# Redesigning a minibinder against biotin carboxyl carrier protein

The target was the biotin carboxyl carrier protein of acetyl-CoA carboxylase from Eubacteriales.

Target sequence: MKFEQLVELIQTVSSSNLGEFKYEEGDFKISLKKEKGEVRLAEQSESVSDRVSEQPQDSSEKKSGKVIKSPLVGTFYASPAEDADPFVQVGEQVQKGKILAIVEAMKLMNEIESEFDGTIEEILVENGAPVEYGQPLFIVR

Starting binder: SNEAEAILAAMSREDLEMILEIYMRIWRRLRRQHRRAGYKSPELKRETIETFDVVMAASRLLQQ

Here is the predicted structure of the unmutated complex.
Amino acid sequence: MKFEQLVELIQTVSSSNLGEFKYEEGDFKISLKKEKGEVRLAEQSESVSDRVSEQPQDSSEKKSGKVIKSPLVGTFYASPAEDADPFVQVGEQVQKGKILAIVEAMKLMNEIESEFDGTIEEILVENGAPVEYGQPLFIVR
Amino acid sequence: SNEAEAILAAMSREDLEMILEIYMRIWRRLRRQHRRAGYKSPELKRETIETFDVVMAASRLLQQ
């Protein structure tokens, strides 16, 4: 389905009195559920990885850099596609506002911006890994 | 690009939420398909990145 056609469909559903809309085309499925001022997909395959193999280190270990933490629970992505270049690499110099990663929540993609000018000293989370609120993601020196 | 971004910017917040949710699902599906293809399809890679761009544009508008 083309972007413009999908936009038209959504606007039609949004302006209607429907409480729920479902569409399937081949193996593509969409389910829109209309609540007071909010729309959600009703279908989820796996909502969150149930395996958290490592906990973030919170042992008060002081590193020489400044820490950038996750603002919410979600899934960490270092790149737009698995084989695409990551947003930043260790050793790269960054400025405030540089996008370092994305944390995906159920409703939003949250851009993780550098809060500091400096050099990426360490990337603490692997691509596709779950993260928690306040979990350290990057060290910038 | 310009046309998609302009269309998104003119949408209501409710419609933007719907677009974002749909495109996030498409983006996740494309990532899986690309992985199953062994990362050997330039077309799947391009579609994944293009879909990601729509996701990010809609997400930025919702966070303003």
């Amino acid at each position: 389905m083309k972007f413009e056609q999908l936009v038209e469909l959504i606007q039609t559903v949004s302006s209607s009195n429907l409480g729920e809309f479902k569409y399937e085309e081949g193996d593509f499925k969409i389910s829109l559920k209309k609540e007071k001022g909010e729309v959600r997909l009703a279908e989820q395959s796996e909502s969150v990885s149930d395996r958290v193999s490592e906990q973030p280190q919170d042992s008060s270990e002081k590193k020489s850099g400044k820490v950038i933490k996750s603002p919410l629970v979600g899934t960490f992505y270092a790149s737009p596609a698995e084989d695409a270049d990551p947003f930043v690499q260790v050793g790269e110099q960054v400025q405030k506002g540089k996008i370092l990663a994305i944390v995906e929540a159920m409703k939003l993609m949250n851009e993780i911006e550098s809060e500091f000018d400096g050099t990426i000293e360490e990337i603490l989370v692997e691509n596709g890994a779950p993260v928690e609120y306040g979990q350290p993601l990057f060290i910038v020196r | 690009s310009n046309e998609a971004e302009a269309i998104l910017a003119a949408m209501s917040r409710e419609d933007l939420e719907m677009i974002l949710e749909i495109y996030m699902r498409i983006w996740r599906r494309l990532r899986r398909q690309h992985r199953r293809a062994g990362y050997k399809s330039p077309e799947l890679k391009r579609e994944t990145i293009e879909t990601f761009d729509v996701v990010m544009a809609a997400s930025r508008l919702l966070q303003q």

All structures and changes in binding described here came from computation, with nothing measured.

Round 1. M24R+A37E changed two residues in the binder's second helix. M24 lay against target E104, L108 and M109, while A37 had no steady partner. The variant was predicted to bind more strongly than the starting design and became the incumbent. R24 formed a salt bridge with target E104 and a hydrogen bond to the M106 backbone. That charge pairing plausibly helped, though neither substitution was tested alone.

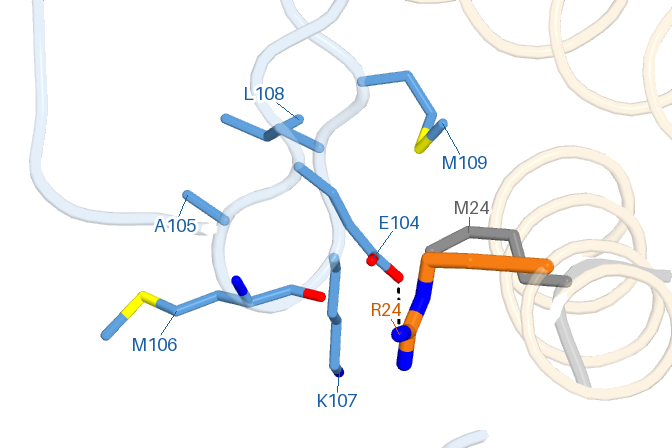
M24R, with the old side chain in gray, the new in orange, and target residues E104 through M109 in blue. Only one of the repeated predictions is pictured each time, with dashes for its possible hydrogen bonds; the discussion ignores those that don't recur across predictions.

Round 2. R28H replaced an arginine that formed a salt bridge with target E104. The modelled target found this binder a tighter partner, and the substitution was kept. H28 hydrogen-bonded to E104, and binder I49 gained contact with target P80. With R24 already countering E104's charge, a compact polar neighbor may have suited the site better than another arginine.

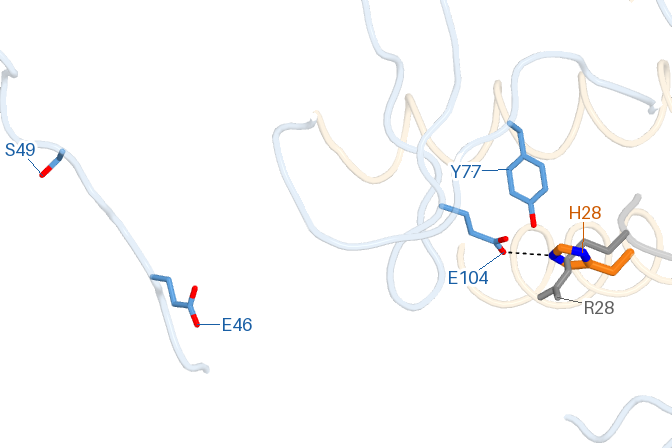
R28H beside target Y77 and E104.

Round 3. I19L+K45E altered I19, which touched target V7 and I10, and K45, which touched target A84 and hydrogen-bonded to the D83 backbone. Predicted affinity fell, so the incumbent stayed. L19 lost V7, E45 put a negative charge beside D83, and binder H34 also lost hold of D83. Repulsion was a likely cause, although L19 may have contributed.

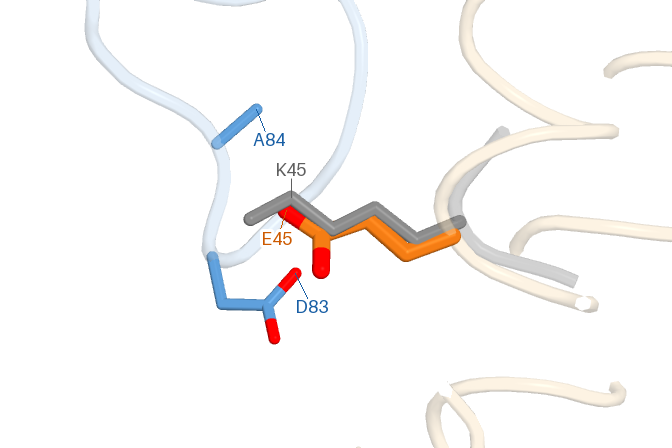
K45E beside target D83 and A84.

Round 4. Y23L+Y39L replaced two tyrosines, Y23 against target F3 and L6, and Y39 against target E82 and D83. Introducing the pair left predicted affinity about unchanged, and it was not kept. L23 lost F3, and L39 could not retain the tyrosine's hydrogen bond to E82. Both leucines still touched the target, which perhaps sufficed.

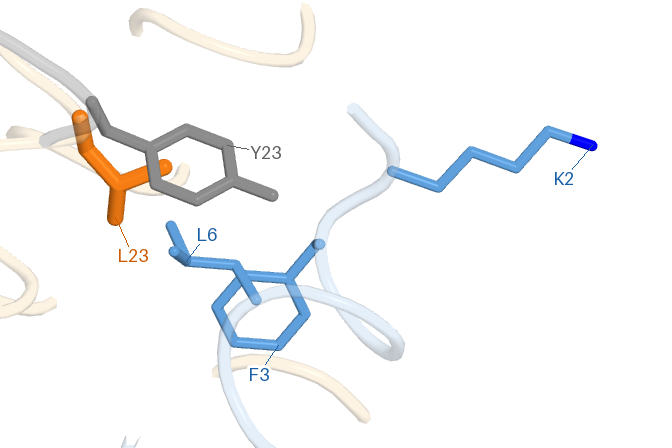
Y23L near target K2, F3 and L6.

Round 5. I22L+R31Y changed I22, nestled among target L6, I10, I30 and L32, and R31, which rested on target Y77. The computed effect on binding was strongly negative, and the incumbent stood. L22 lost I10 and L32, while Y31 added contacts with target P80, A81, E82 and N127. Poorer hydrophobic fit or the loss of a positive charge near E82 could have outweighed those gains.

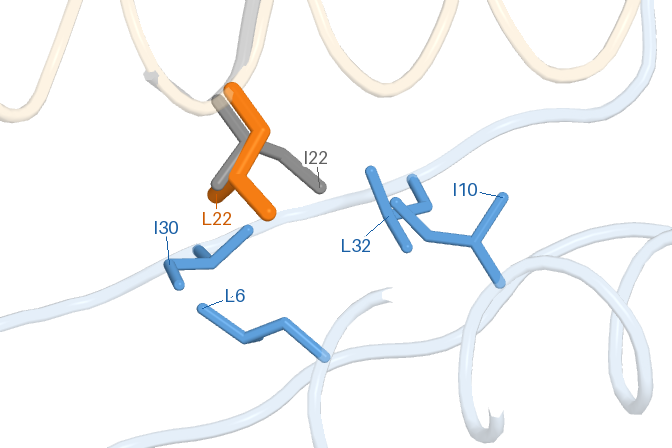
I22L among target L6, I10, I30 and L32.

Round 6. M11L+I26F replaced the binder residues touching target V7 and F28, respectively. In prediction, the variant looked neither better nor worse than the incumbent and was set aside. L11 kept V7 and reached target Q11, while F26 found no lasting partner. This suggested that the contact between position 26 and F28 was minor or easily offset.

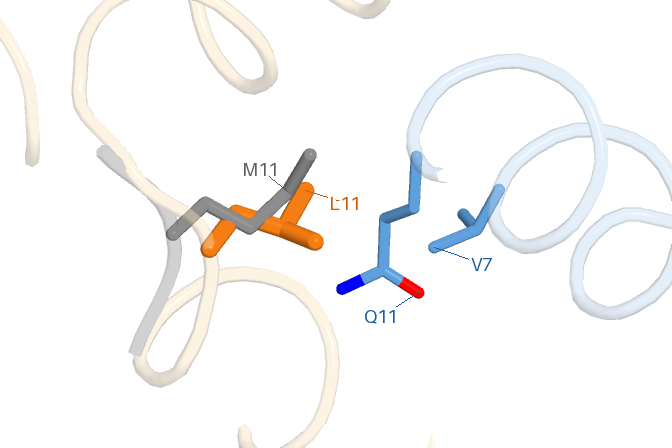
M11L beside target V7 and Q11.

Round 7. R60E reversed the charge of a third-helix residue that formed a salt bridge with target E111. The variant was predicted to be the weaker binder and was dropped. E60 made no steady contact, and binder F52 lost target I102. Because the substitution came alone, it gave good reason to infer that E111 favored a positive partner here.

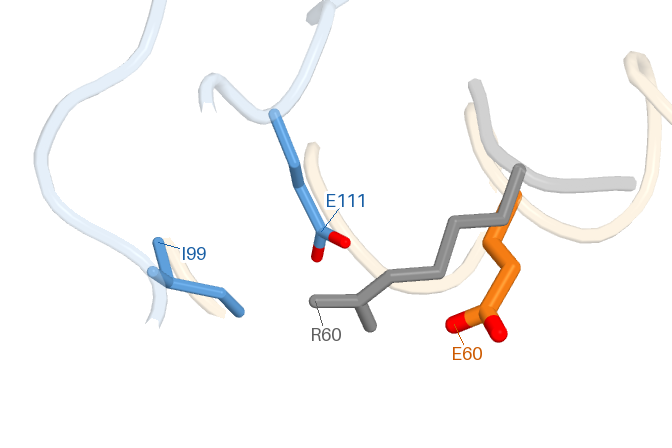
R60E near target I99 and E111.

Round 8. H28R+V55Y+S59F changed H28, hydrogen-bonded to target E104; V55, against target M109; and S59, hydrogen-bonded to the M109 backbone. The target was expected to find this a far looser partner, and the incumbent remained. The binder could not be placed reliably, so no new contacts could explain the result. Two large rings may have crowded M109, and restoring R28 also undid the substitution favored in round 2.

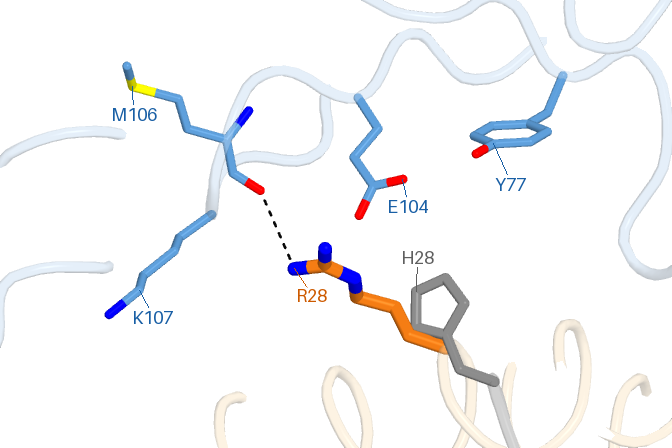
H28R with target Y77, E104, M106 and K107.

Round 9. I19F+R35L altered I19, against target V7 and I10, and R35, which only grazed target E82. Predicted affinity stayed about level, and neither substitution was retained. F19 additionally reached target F3 and L6, while L35 had no steady contact. Binder I22 lost I10, so the larger ring may have redistributed the packing without improving it.

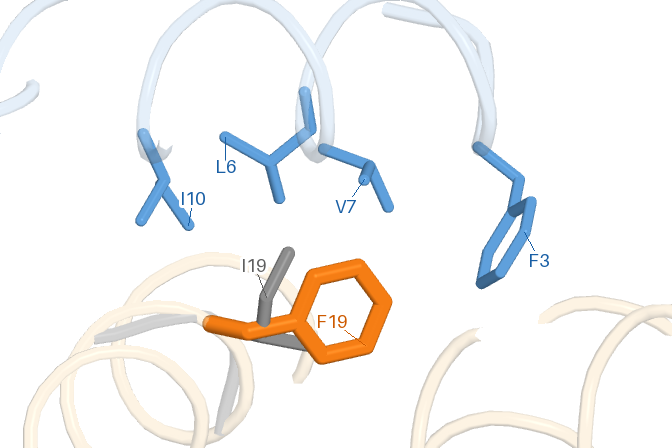
I19F among target F3, L6, V7 and I10.

Round 10. A4M+V54I+M56L changed A4 and V54, both against target F3, and M56, against target I102, M109 and E111. Introducing them increased predicted affinity, giving a new incumbent. M4 and I54 still met F3, L56 kept only E111, and binder E21 gained a salt bridge with target K107. Fuller burial of F3 was one plausible reason, but no substitution could be credited alone.

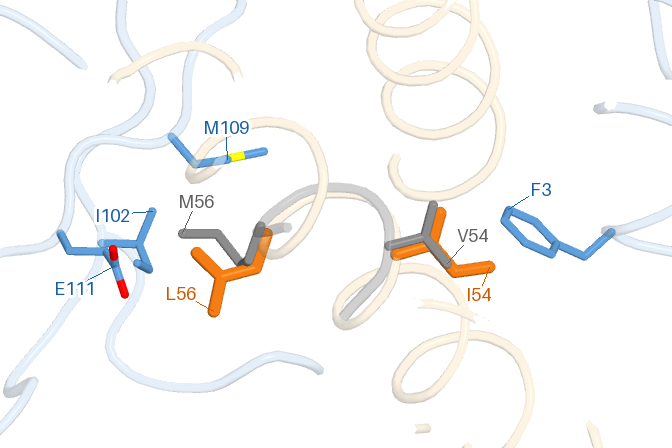
M56L and V54I with target F3, I102, M109 and E111.

Round 11. I26L+I54L+L56P replaced residues touching target F28, F3 and E111, respectively. The predicted effect on binding was sharply negative, and all were discarded. Each new residue kept its partner, and P56 added target I102, so these contacts explained little. Proline lacks the backbone amide hydrogen that a helix relies on, and it may have strained the binder's third helix.

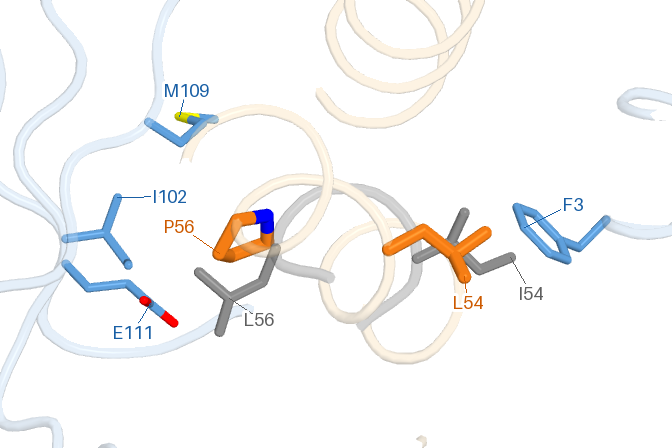
L56P and I54L with target F3, I102, M109 and E111.

Round 12. M11R+E21D+F52L changed M11, against target V7; E21, paired with target K107; and F52, among target P80, F87 and I102. The modelled variant looked like a worse binder than the incumbent and was rejected. R11 kept V7 and D21 kept the salt bridge, but L52 no longer reached F87. Losing that aromatic contact was a reasonable, though unisolated, explanation.

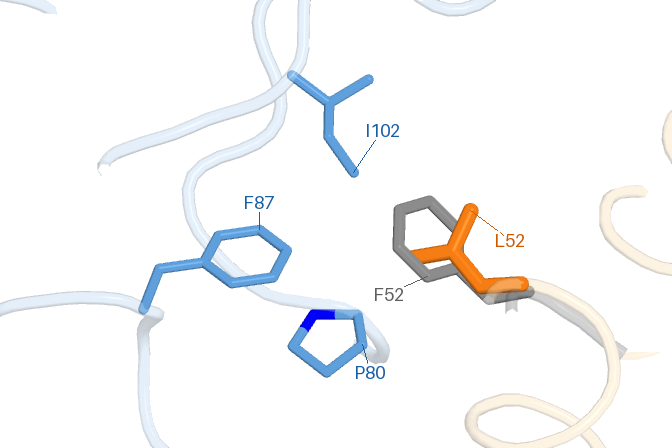
F52L beside target P80, F87 and I102.

Round 13. I26K+W27F altered I26, against target F28, and W27, which touched target Y77 and M109 and hydrogen-bonded to the P80 backbone. The variant was computed to be the stronger binder and became the incumbent. K26 had no steady partner, and F27 kept Y77 and M109 without the hydrogen bond. Binder F52 now reached both as well, suggesting that the smaller ring let this cluster settle together, although K26 may also have mattered.

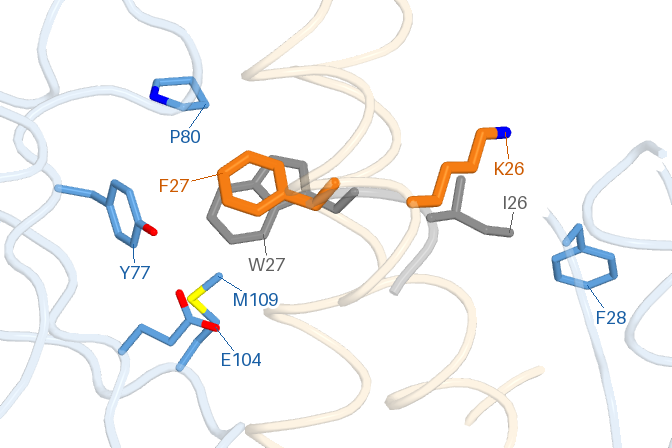
W27F and I26K with target F28, Y77, P80 and M109.

Round 14. M18V+E21D shortened M18, against target I10 and L32, and E21, which by now only brushed target K107. The modelled target found it an essentially unchanged partner, so the incumbent stayed. V18 kept I10 and traded L32 for target V39, while D21 met target L41. These exchanges may have roughly cancelled.

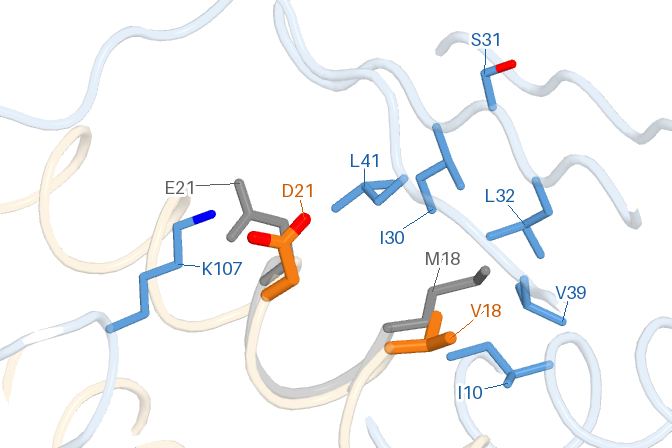
M18V and E21D with target I10, L32, V39, L41 and K107.

Round 15. L8I+Y23P replaced L8, against target F3, and Y23, against target F3 and L6. Predicted affinity fell steeply, and the pair was dropped. The binder shifted on the target: I8 met target L9, P23 had no lasting contact, and binder M4 and I7 both left F3. Proline probably disturbed the second helix, although a contribution from I8 could not be excluded.

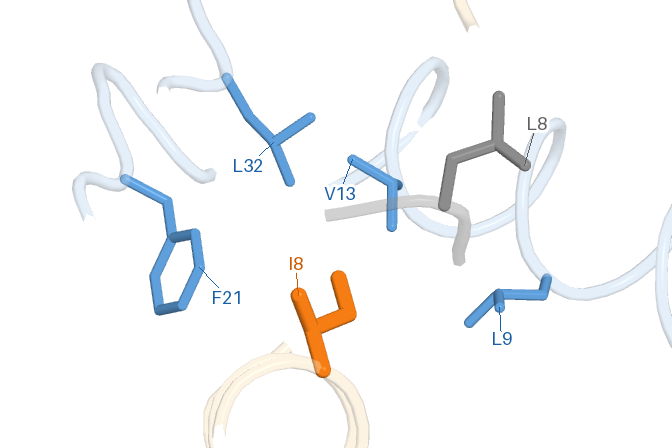
L8I, with the old binder laid onto the new pose, near target L9, V13, F21 and L32.

Round 16. E21D+Q63L changed E21, in slight contact with target K107, and Q63, which touched target L108 and hydrogen-bonded to the M109 backbone. Introducing them left computed affinity much the same, and neither was kept. D21 grazed target L41, while L63 lay against target L108 and N110. The added packing may have offset the lost hydrogen bond.

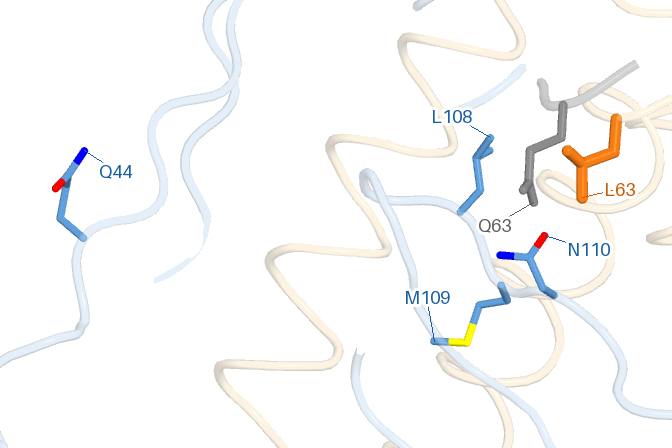
Q63L beside target L108, M109 and N110.

Round 17. M18F+Y23L+S59T altered M18, against target I10 and L32; Y23, against target F3 and L6; and S59, which touched target L108 and hydrogen-bonded to the M109 backbone. The expected effect on binding was strongly negative, and the incumbent held. F18 and L23 kept their partners, but T59 lost the hydrogen bond, and binder F27 and F52 both lost target Y77. Since Y23L had appeared tolerable in round 4, suspicion fell on threonine's extra methyl group, with the bulk of F18 another possibility.

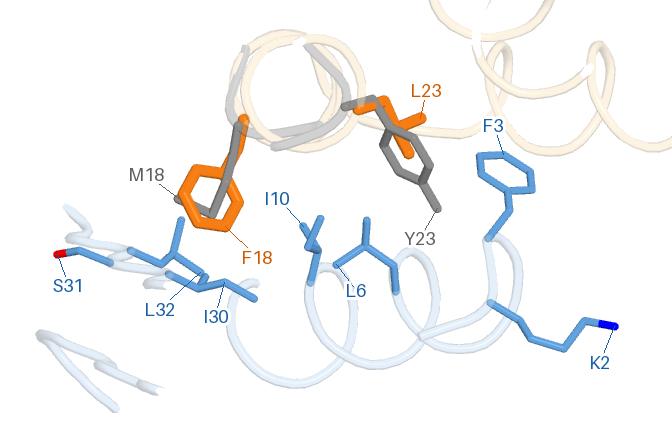
M18F and Y23L with target F3, L6, I10 and L32.

Round 18. M18V+R25Q changed M18, against target I10 and L32, and R25, which had no steady partner. In prediction, the variant looked no better and no worse than the incumbent, which was retained. V18 kept both contacts and Q25 made none, suggesting that a smaller hydrophobic residue was adequate at position 18.

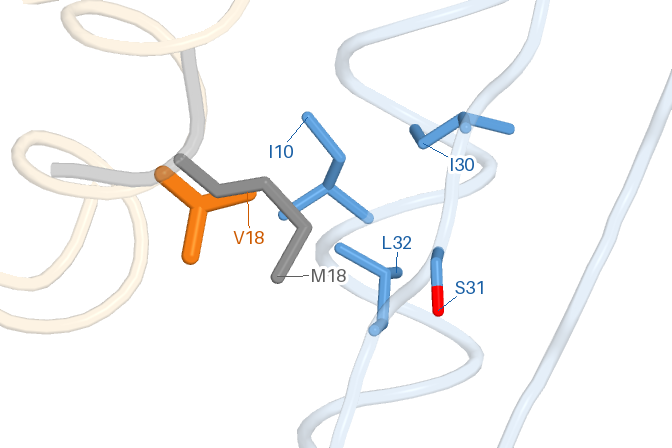
M18V near target I10, I30, S31 and L32.

The best design was the incumbent from round 13, carrying A4M+M24R+I26K+W27F+R28H+A37E+V54I+M56L. It was predicted to bind far better than the starting design, and its interface was modelled with confidence.

Final binder: SNEMEAILAAMSREDLEMILEIYRRKFHRLRRQHRREGYKSPELKRETIETFDIVLAASRLLQQ

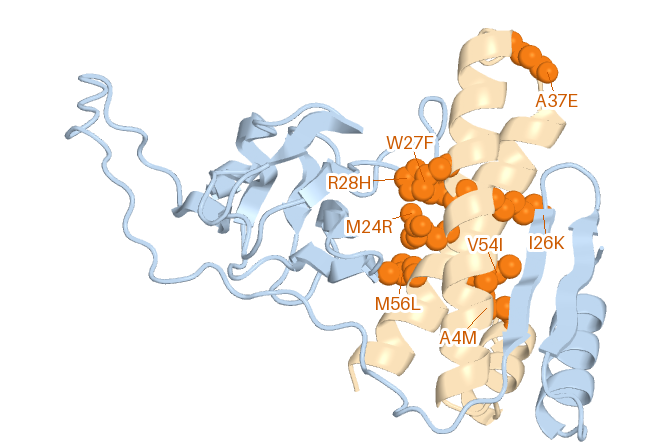
The whole final complex, with the target pale blue, the binder pale orange, and side chains that differ from the start as orange spheres.

Overall, the predictions favored a binder that covered two hydrophobic patches. At the first, binder M4, I7, L8, Y23 and I54 surrounded target F3, while M18, I19 and I22 covered the surface formed by target L6, V7, I10, I30 and L32. Binder positions 18, 19 and 23 accepted some other hydrophobic side chains, whereas isoleucine remained the safer choice at 22. At the second patch, phenylalanines at binder positions 27 and 52 shared target Y77 and M109, with F52 also reaching target F87.

Around these patches, the predictions favored positive or hydrogen-bonding partners for the target's acidic residues: binder H28 for E104, R31 for E82, K45 for the D83 backbone, and R60 for E111. They also favored keeping V55 and S59 small beside target M109, with the serine bonded to its backbone. The changes to avoid were acidic residues at binder positions 45 and 60, prolines within the helices, added bulk at 55 and 59, and loss of the ring at 52. Only the preferences at 28 and 60 rested on single substitutions, and the rest were inferred from combined changes and modelled contacts.